Q: What surface does this nanobody cover on its target, the periplasmic divalent cation tolerance protein from Stakelama?

A: It covers a patch of helices, strands and loops, where aromatic rings and prolines lie among acidic side chains. All structures and binding effects here are computed, not measured.

Q: The target sequence is: MSDTMMLVHTTFPDAATAKAVARELVEARFAACANVMAPCQSIYHWQDGIAEDPEVPVLFKTAIPLTDRLCARLTALHPYDVPVIEHWIAHAAPPAIAWVHASTGA

The starting nanobody is: QVQLQESGGGLVQPGGSLRLSCIASGRTSSIYRMGWFRQVPGKERTFVSGIRWRDGTTYYVNSVKGRFTISRDRAKNTVYLQMNSLKPEDTAVYYCAAGIRNRKKLYWGQGTQVTVSS

The predicted pose of the binder on its target:
Amino acid sequence: MSDTMMLVHTTFPDAATAKAVARELVEARFAACANVMAPCQSIYHWQDGIAEDPEVPVLFKTAIPLTDRLCARLTALHPYDVPVIEHWIAHAAPPAIAWVHASTGA
Amino acid sequence: QVQLQESGGGLVQPGGSLRLSCIASGRTSSIYRMGWFRQVPGKERTFVSGIRWRDGTTYYVNSVKGRFTISRDRAKNTVYLQMNSLKPEDTAVYYCAAGIRNRKKLYWGQGTQVTVSS
Repeated sequence: MSDTMMLVHTTFPDAATAKAVARELVEARFAACANVMAPCQSIYHWQDGIAEDPEVPVLFKTAIPLTDRLCARLTALHPYDVPVIEHWIAHAAPPAIAWVHASTGA
Repeated sequence: QVQLQESGGGLVQPGGSLRLSCIASGRTSSIYRMGWFRQVPGKERTFVSGIRWRDGTTYYVNSVKGRFTISRDRAKNTVYLQMNSLKPEDTAVYYCAAGIRNRKKLYWGQGTQVTVSS
């Protein structure tokens, strides 16, 4: 078994939205786990100025083969028109990798 | 700025139907998506259904799929939630929500109570 998994990250407008989407994706086995994190402040360009809004980051842990399906479903459920959904490969100990595969059926 | 006003909540017996409405006003031309969330007292607000404003693509949480139907009338800036085969677990305050293009927040209505009395 490979020693890699995929981390997928995005931010939501509030904790209720973050938890709702995270729960849906874990229940459907698109991800083994979703860490709904503490709120952050997002500072970004909006209508020729700078907007500042609280957001809730979520980190998903999934099997490499599920990356595209998870990102597609996450985009569909995400309330923003242009959500930033980034992903990267991570290494972990064999028991963690096995758990991710068992939890997702990958 | 977008303002949202819900209506159509009420008391209904199990198996009954209700239709919720939400009218958007203000800067509505940049609405990307509208939808419905619900909240039971003491619990977090949860997603129910959404609709992409331009093309009408719909999204549902699994627990309401087949029973609830979201639709919109772009001319009236209104989104609807048709709720059929209602169950006691559907009892909640229902909130309308709107997303605006390129904005990292949602706009919310005041909520409308739906009570399914067994």

Numbering runs sequentially along each chain, without an antibody scheme. Each trial alters the template, meaning the best design so far. What does R33T do in the binder's CDR1?

A: R33 hydrogen-bonds to the backbone of target A76 and H78. With threonine, the design is expected to be a weaker binder, and its placement is uncertain. Threonine may be too short to supply those bonds.

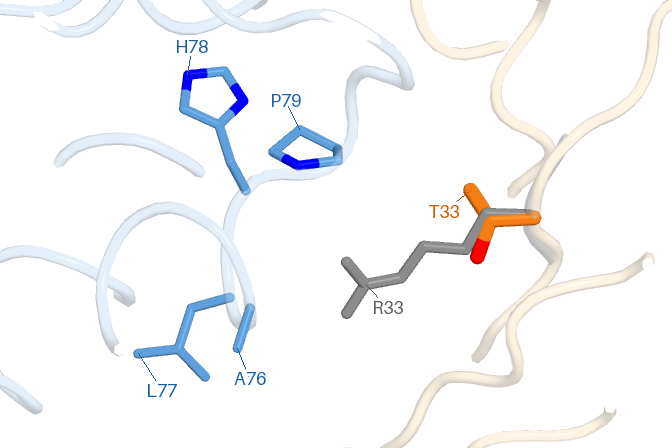
R33T is overlaid on the template's pose near target A76, H78 and P79, with the old side chain gray, the new one orange and target residues blue. Dashes in these pictures mark polar contacts in a single prediction; the text goes by what most predictions agree on, which may be fewer bonds.

Q: What about N102G, in CDR3?

A: N102 bonds to target D81 through its backbone. The variant is expected to be a stronger binder and becomes the template. Glycine keeps that bond, and binder R101 gains a backbone hydrogen bond to target W46. Removing the side chain may let the loop settle more comfortably.

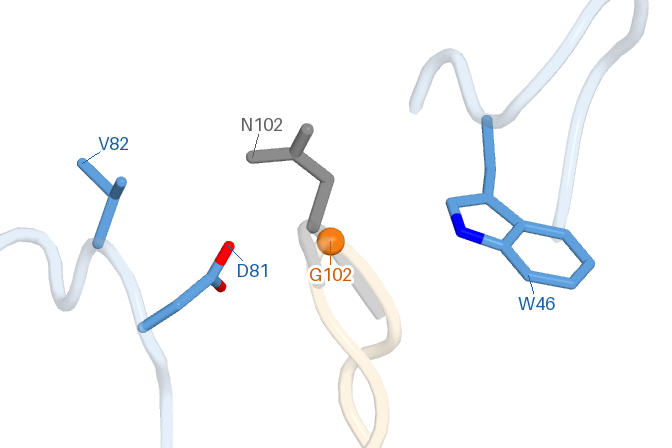
N102G is shown with target W46, D81 and V82.

Q: And R33G on this template?

A: Here R33 bonds to the backbone of target A76, L77 and H78 and rests against P79. A much weaker binder is expected, with no reliable pose. Glycine offers nothing to replace those contacts and may also loosen CDR1.

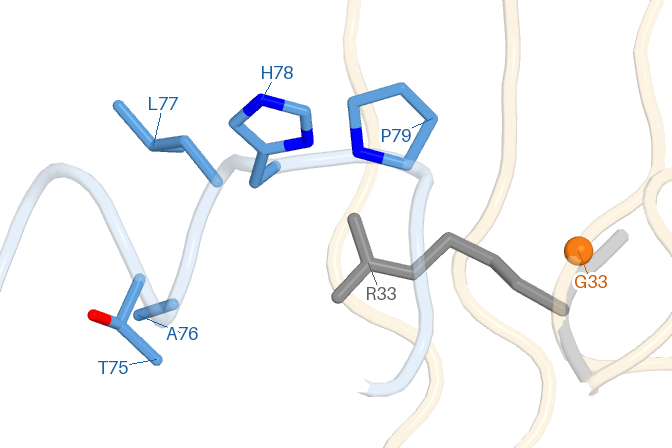
R33G appears beside the target stretch from T75 to P79.

Q: How does R103P fare in CDR3?

A: R103 lies against target W46 and forms a salt bridge with D53. Proline is expected to make a far weaker binder, one that cannot be placed with confidence. It removes the positive charge and restricts the backbone, and either could matter.

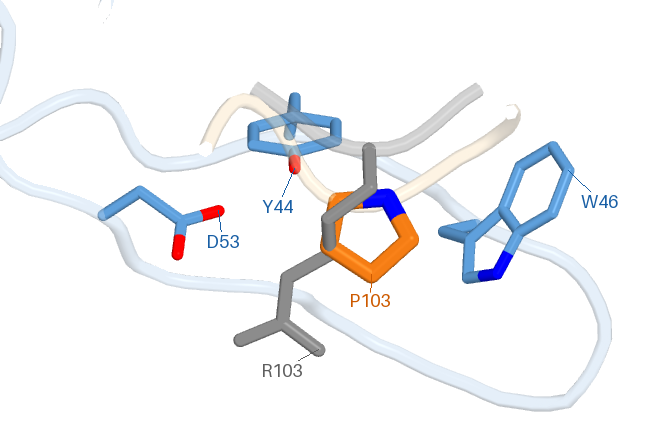
R103P is drawn with target Y44, W46 and D53.

Q: Suppose R101Y and G102V come together?

A: Binder R101 touches target D81 and bonds through its backbone to W46, while G102 makes a backbone bond to D81. The pair is expected to give a much weaker binder, with an unresolved pose. Lost charge near the aspartate or crowding by valine could be responsible, but the effects cannot be separated.

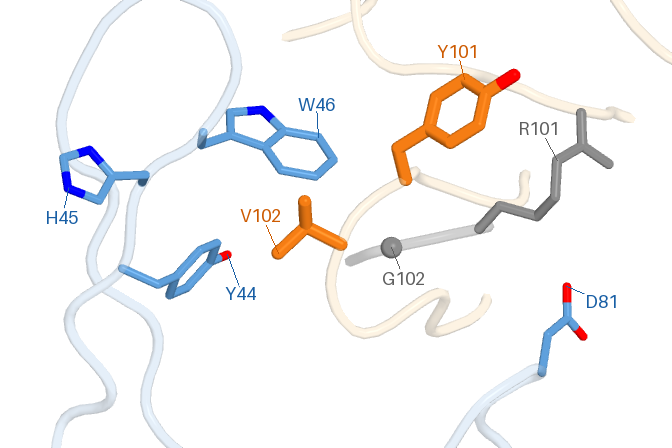
R101Y and G102V are shown near target Y44, W46 and D81.

Q: What happens with Y32R in CDR1?

A: Y32 lies across target P79, Y80 and D81. This design is expected to be a far weaker binder, and its docking is doubtful. Although arginine could in principle pair with D81, a flat ring probably suits the proline and tyrosine surface better.

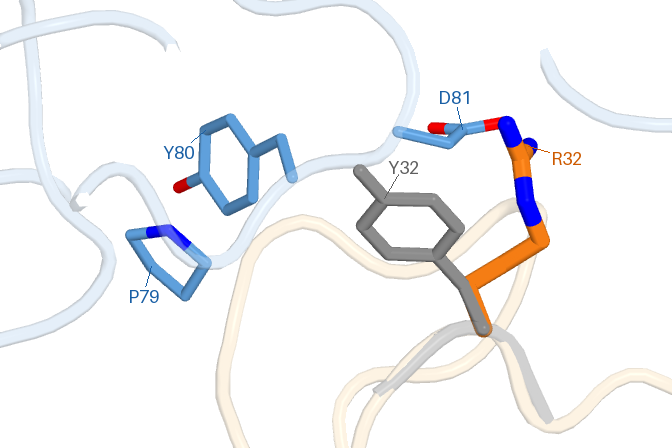
Y32R is overlaid on the template's pose beside target P79, Y80 and D81.

Q: And Y32N combined with K104A?

A: Besides Y32's contacts, this involves CDR3's K104, which touches target Y44, E55 and Y80 and bonds through its backbone to both tyrosines. The expectation is a much weaker binder, without a dependable pose. Both substitutions shrink well-connected side chains, so either might account for it.

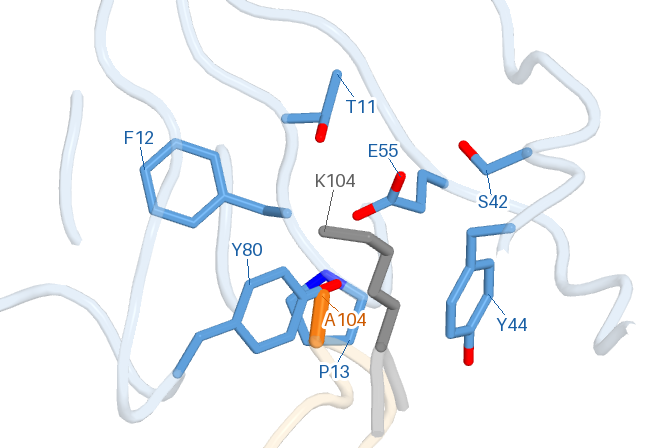
K104A is overlaid on the template's pose among target residues including Y44, E55 and Y80.

Q: What does R33T do now that the template carries G102?

A: The arginine being replaced bonds to the backbone of target A76, L77 and H78 and touches P79. This time the design is expected to be a far stronger binder, and it becomes the template. T33 keeps only the P79 contact, and binder R101 loses its bond to target W46, so the contacts do not explain the gain. Since only position 102 distinguishes this from the first trial, threonine's value appears to depend on CDR3. Given the R33G result, some side chain still seems useful here.

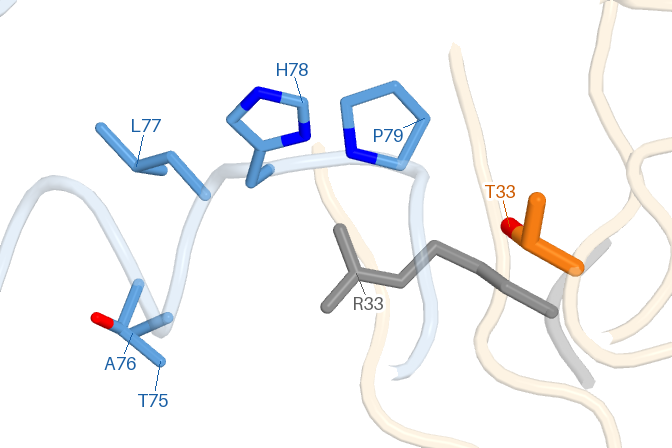
R33T is shown against target residues T75 through P79.

Q: Next, G102N with K104V?

A: Binder G102 bonds to target D81, and K104 engages Y44, E55 and Y80. Together the substitutions are expected to produce a much weaker binder of uncertain orientation. Restoring asparagine may undo the earlier benefit, and valine lacks lysine's reach and charge, but neither is isolated here.

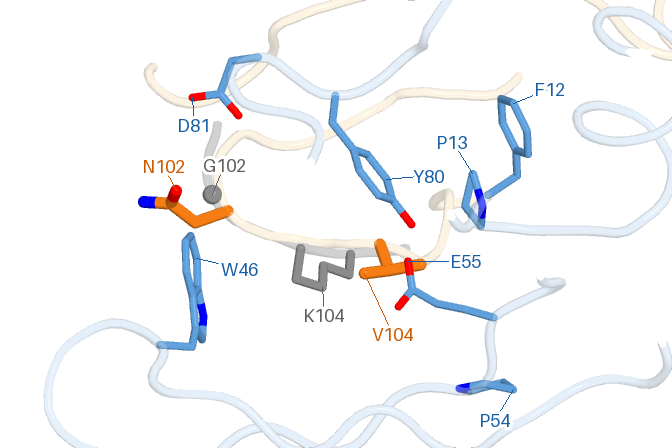
G102N and K104V are overlaid on the template's pose near target W46, E55, Y80 and D81.

Q: What about G102F alone?

A: Glycine's contact is its backbone bond to target D81. With phenylalanine, a far weaker binder is expected, and no trustworthy pose emerges. The position seems to favor minimal bulk or a flexible backbone, consistent with glycine outperforming asparagine.

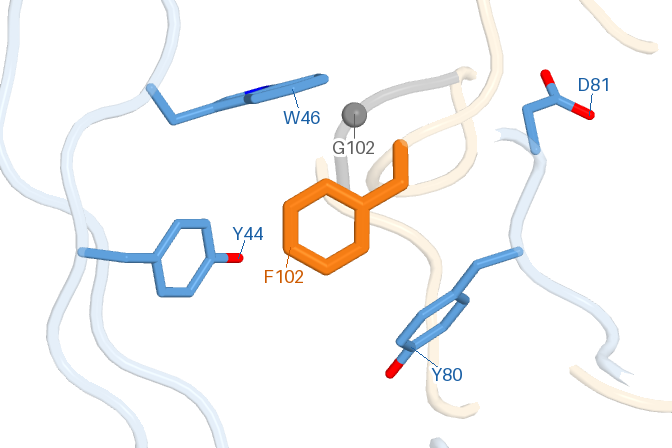
G102F is drawn with target Y44, W46, Y80 and D81.

Q: Further along CDR3, how does K105I do?

A: K105 rests against target D53. The isoleucine variant is expected to be a much weaker binder, its position left in doubt. A hydrophobic side chain is probably a poorer neighbor for aspartate than lysine is.

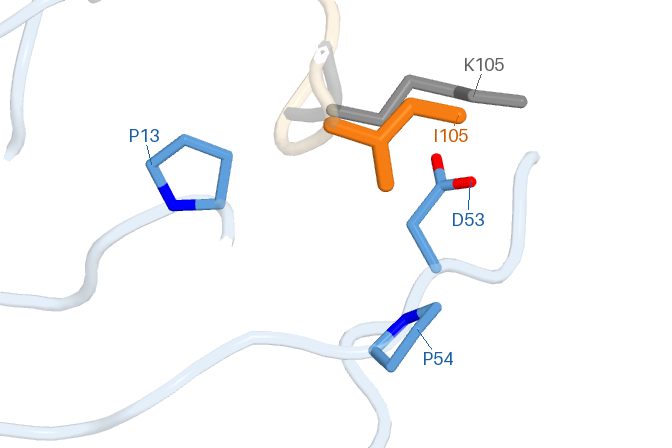
K105I is overlaid on the template's pose near target P13, D53 and P54.

Q: And R52P in CDR2, together with R103V?

A: In this template, binder R52 bonds to the backbone of target A76 and H78. R103 bonds to target Y44, touches W46 and pairs with D53. The combination is expected to be a far weaker binder and has no convincing placement. Neither new side chain can donate hydrogen bonds, and proline may distort CDR2, though their shares are unknown.

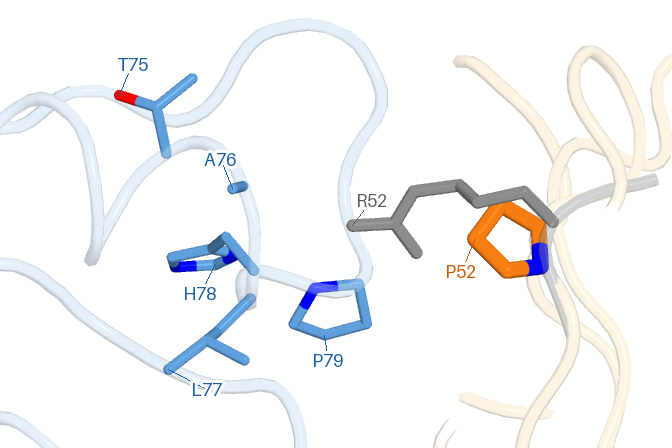
R52P is overlaid on the template's pose alongside target T75 through P79.

Q: What comes of R52K with T57S, both in CDR2?

A: R52 makes those bonds to target A76 and H78, while T57 has no consistent target contact. A stronger binder is expected, and both substitutions enter the template. K52 keeps the two bonds, as its amine can also donate to backbone carbonyls, and S57 still has no lasting contact. Binder Y59 trades a bond to the backbone of target A76 for contact with E24. A small CDR2 adjustment may help, but neither substitution can be credited alone.

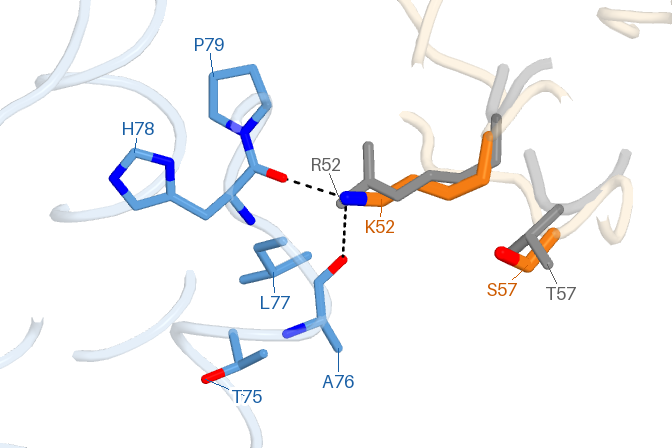
R52K and T57S are shown with target T75 through P79.

Q: What does Y59L do in the same loop?

A: Y59 touches target E24 and L77. Leucine is expected to yield a weaker binder. It retains L77 but loses E24, which suggests that the longer, polar-tipped tyrosine better spans this mixed surface.

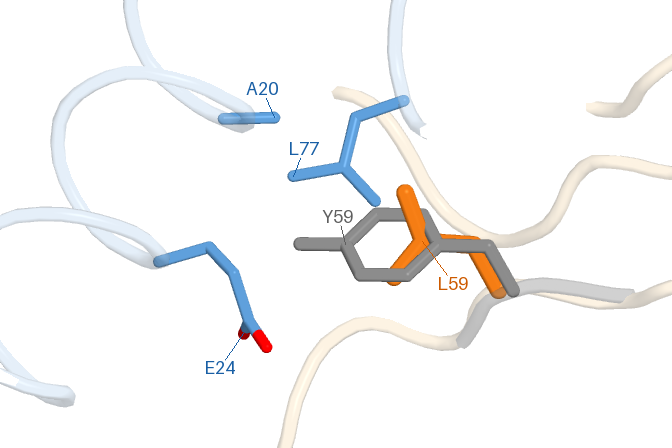
Y59L appears with target A20, E24 and L77.

Q: And R103V by itself?

A: R103 has its hydrogen bond to target Y44, contact with W46 and salt bridge to D53. The design is expected to be a weaker binder. Valine still meets W46, so losing the two polar interactions is the likely cost. The drop is milder than with proline here or with R52P added, although those trials used different templates.

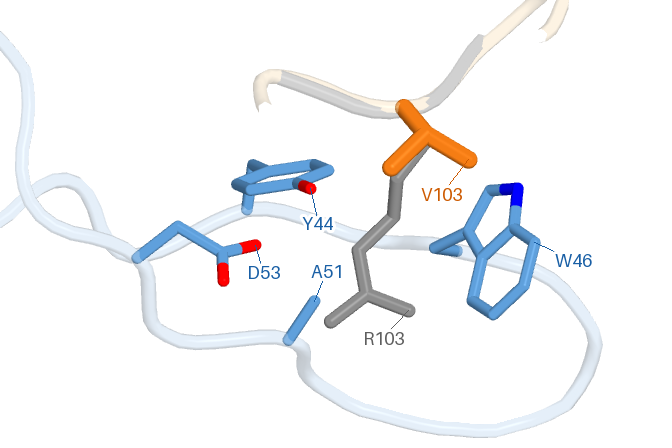
R103V is drawn with target Y44, W46, A51 and D53.

Q: How about K105L?

A: K105 again lies against target D53. Here the expectation is a far weaker binder. Leucine makes no sustained target contact, and neighboring binder K104 loses its backbone bond to target Y80. Taken with K105I, this suggests that lysine's charge or flexibility helps seat the loop.

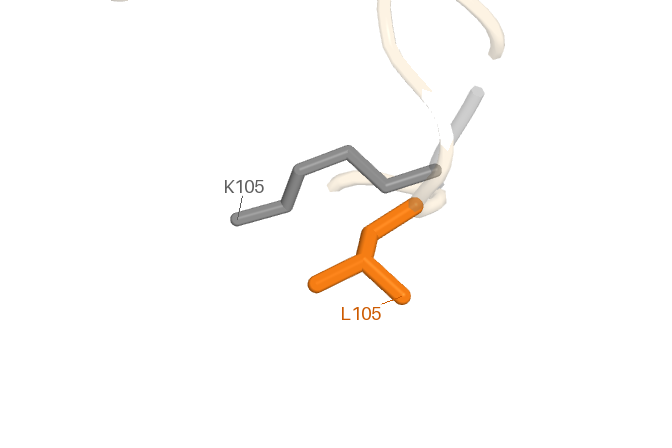
K105L is shown with the old binder overlaid on the new pose, and no target residue is near enough to draw.

Q: What happens with Y32G?

A: Y32 covers target P79, Y80 and D81. Without its ring, the design is expected to be a much weaker binder. Glycine only grazes D81, and the nanobody shifts. Its framework residues F37 and F47 leave target A16 and A20, and its K52 loses the bond to A76. Binder T33 gains a bond to the backbone of target P79 and binder Y59 meets A76, but binder K65 approaches the like-charged target R73. The tyrosine probably helps fix the overall orientation.

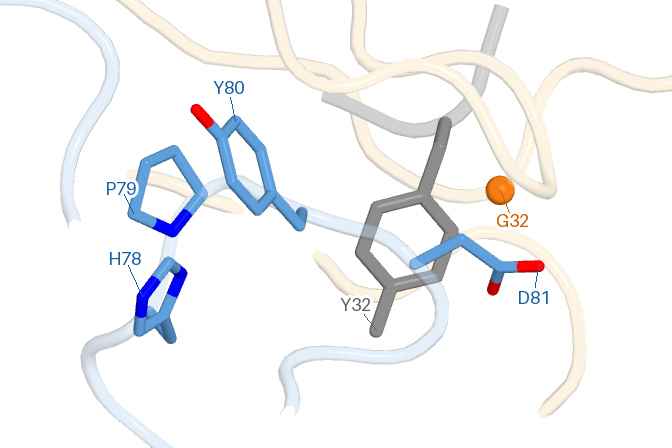
Y32G is shown beside target H78, P79, Y80 and D81.

Q: Which design comes out best overall?

A: It is the template carrying R33T, R52K, T57S and N102G. It is expected to be a far stronger binder than the starting nanobody, and its interface is predicted with confidence.

Its sequence is: QVQLQESGGGLVQPGGSLRLSCIASGRTSSIYTMGWFRQVPGKERTFVSGIKWRDGSTYYVNSVKGRFTISRDRAKNTVYLQMNSLKPEDTAVYYCAAGIRGRKKLYWGQGTQVTVSS

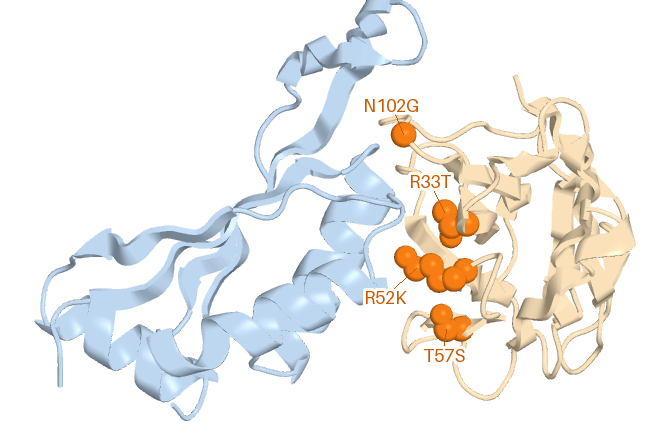
The whole final complex shows the target in pale blue and the binder in pale orange, with side chains that differ from the start as orange spheres.

Q: So what does this target want from a binder?

A: The predictions favor an aromatic ring over target P79, Y80 and D81, supplied by binder Y32. Beside it, they prefer compact threonine at 33, provided 102 is glycine. In CDR2, they favor a long hydrogen-bond donor at 52 for the backbone of target A76 and H78, and tyrosine at 59 to span E24 and L77.

In CDR3, they favor glycine at 102 within a positively charged loop: R103 for target Y44, W46 and D53, and K105 beside D53. Binder R101 and K104 also sit by acidic target residues, D81 and E55, though neither is changed alone. The framework adds contacts that the trials leave untested, with F37 and F47 on target A16 and A20, E44 paired with K19, and N62 bonded to E27.

The predictions argue against giving up the tyrosine at 32 or 59, glycine at 33, bulk at 102, proline or valine at 103, and hydrophobic replacements at 105. They also show that a substitution rejected on one template can be favored on another.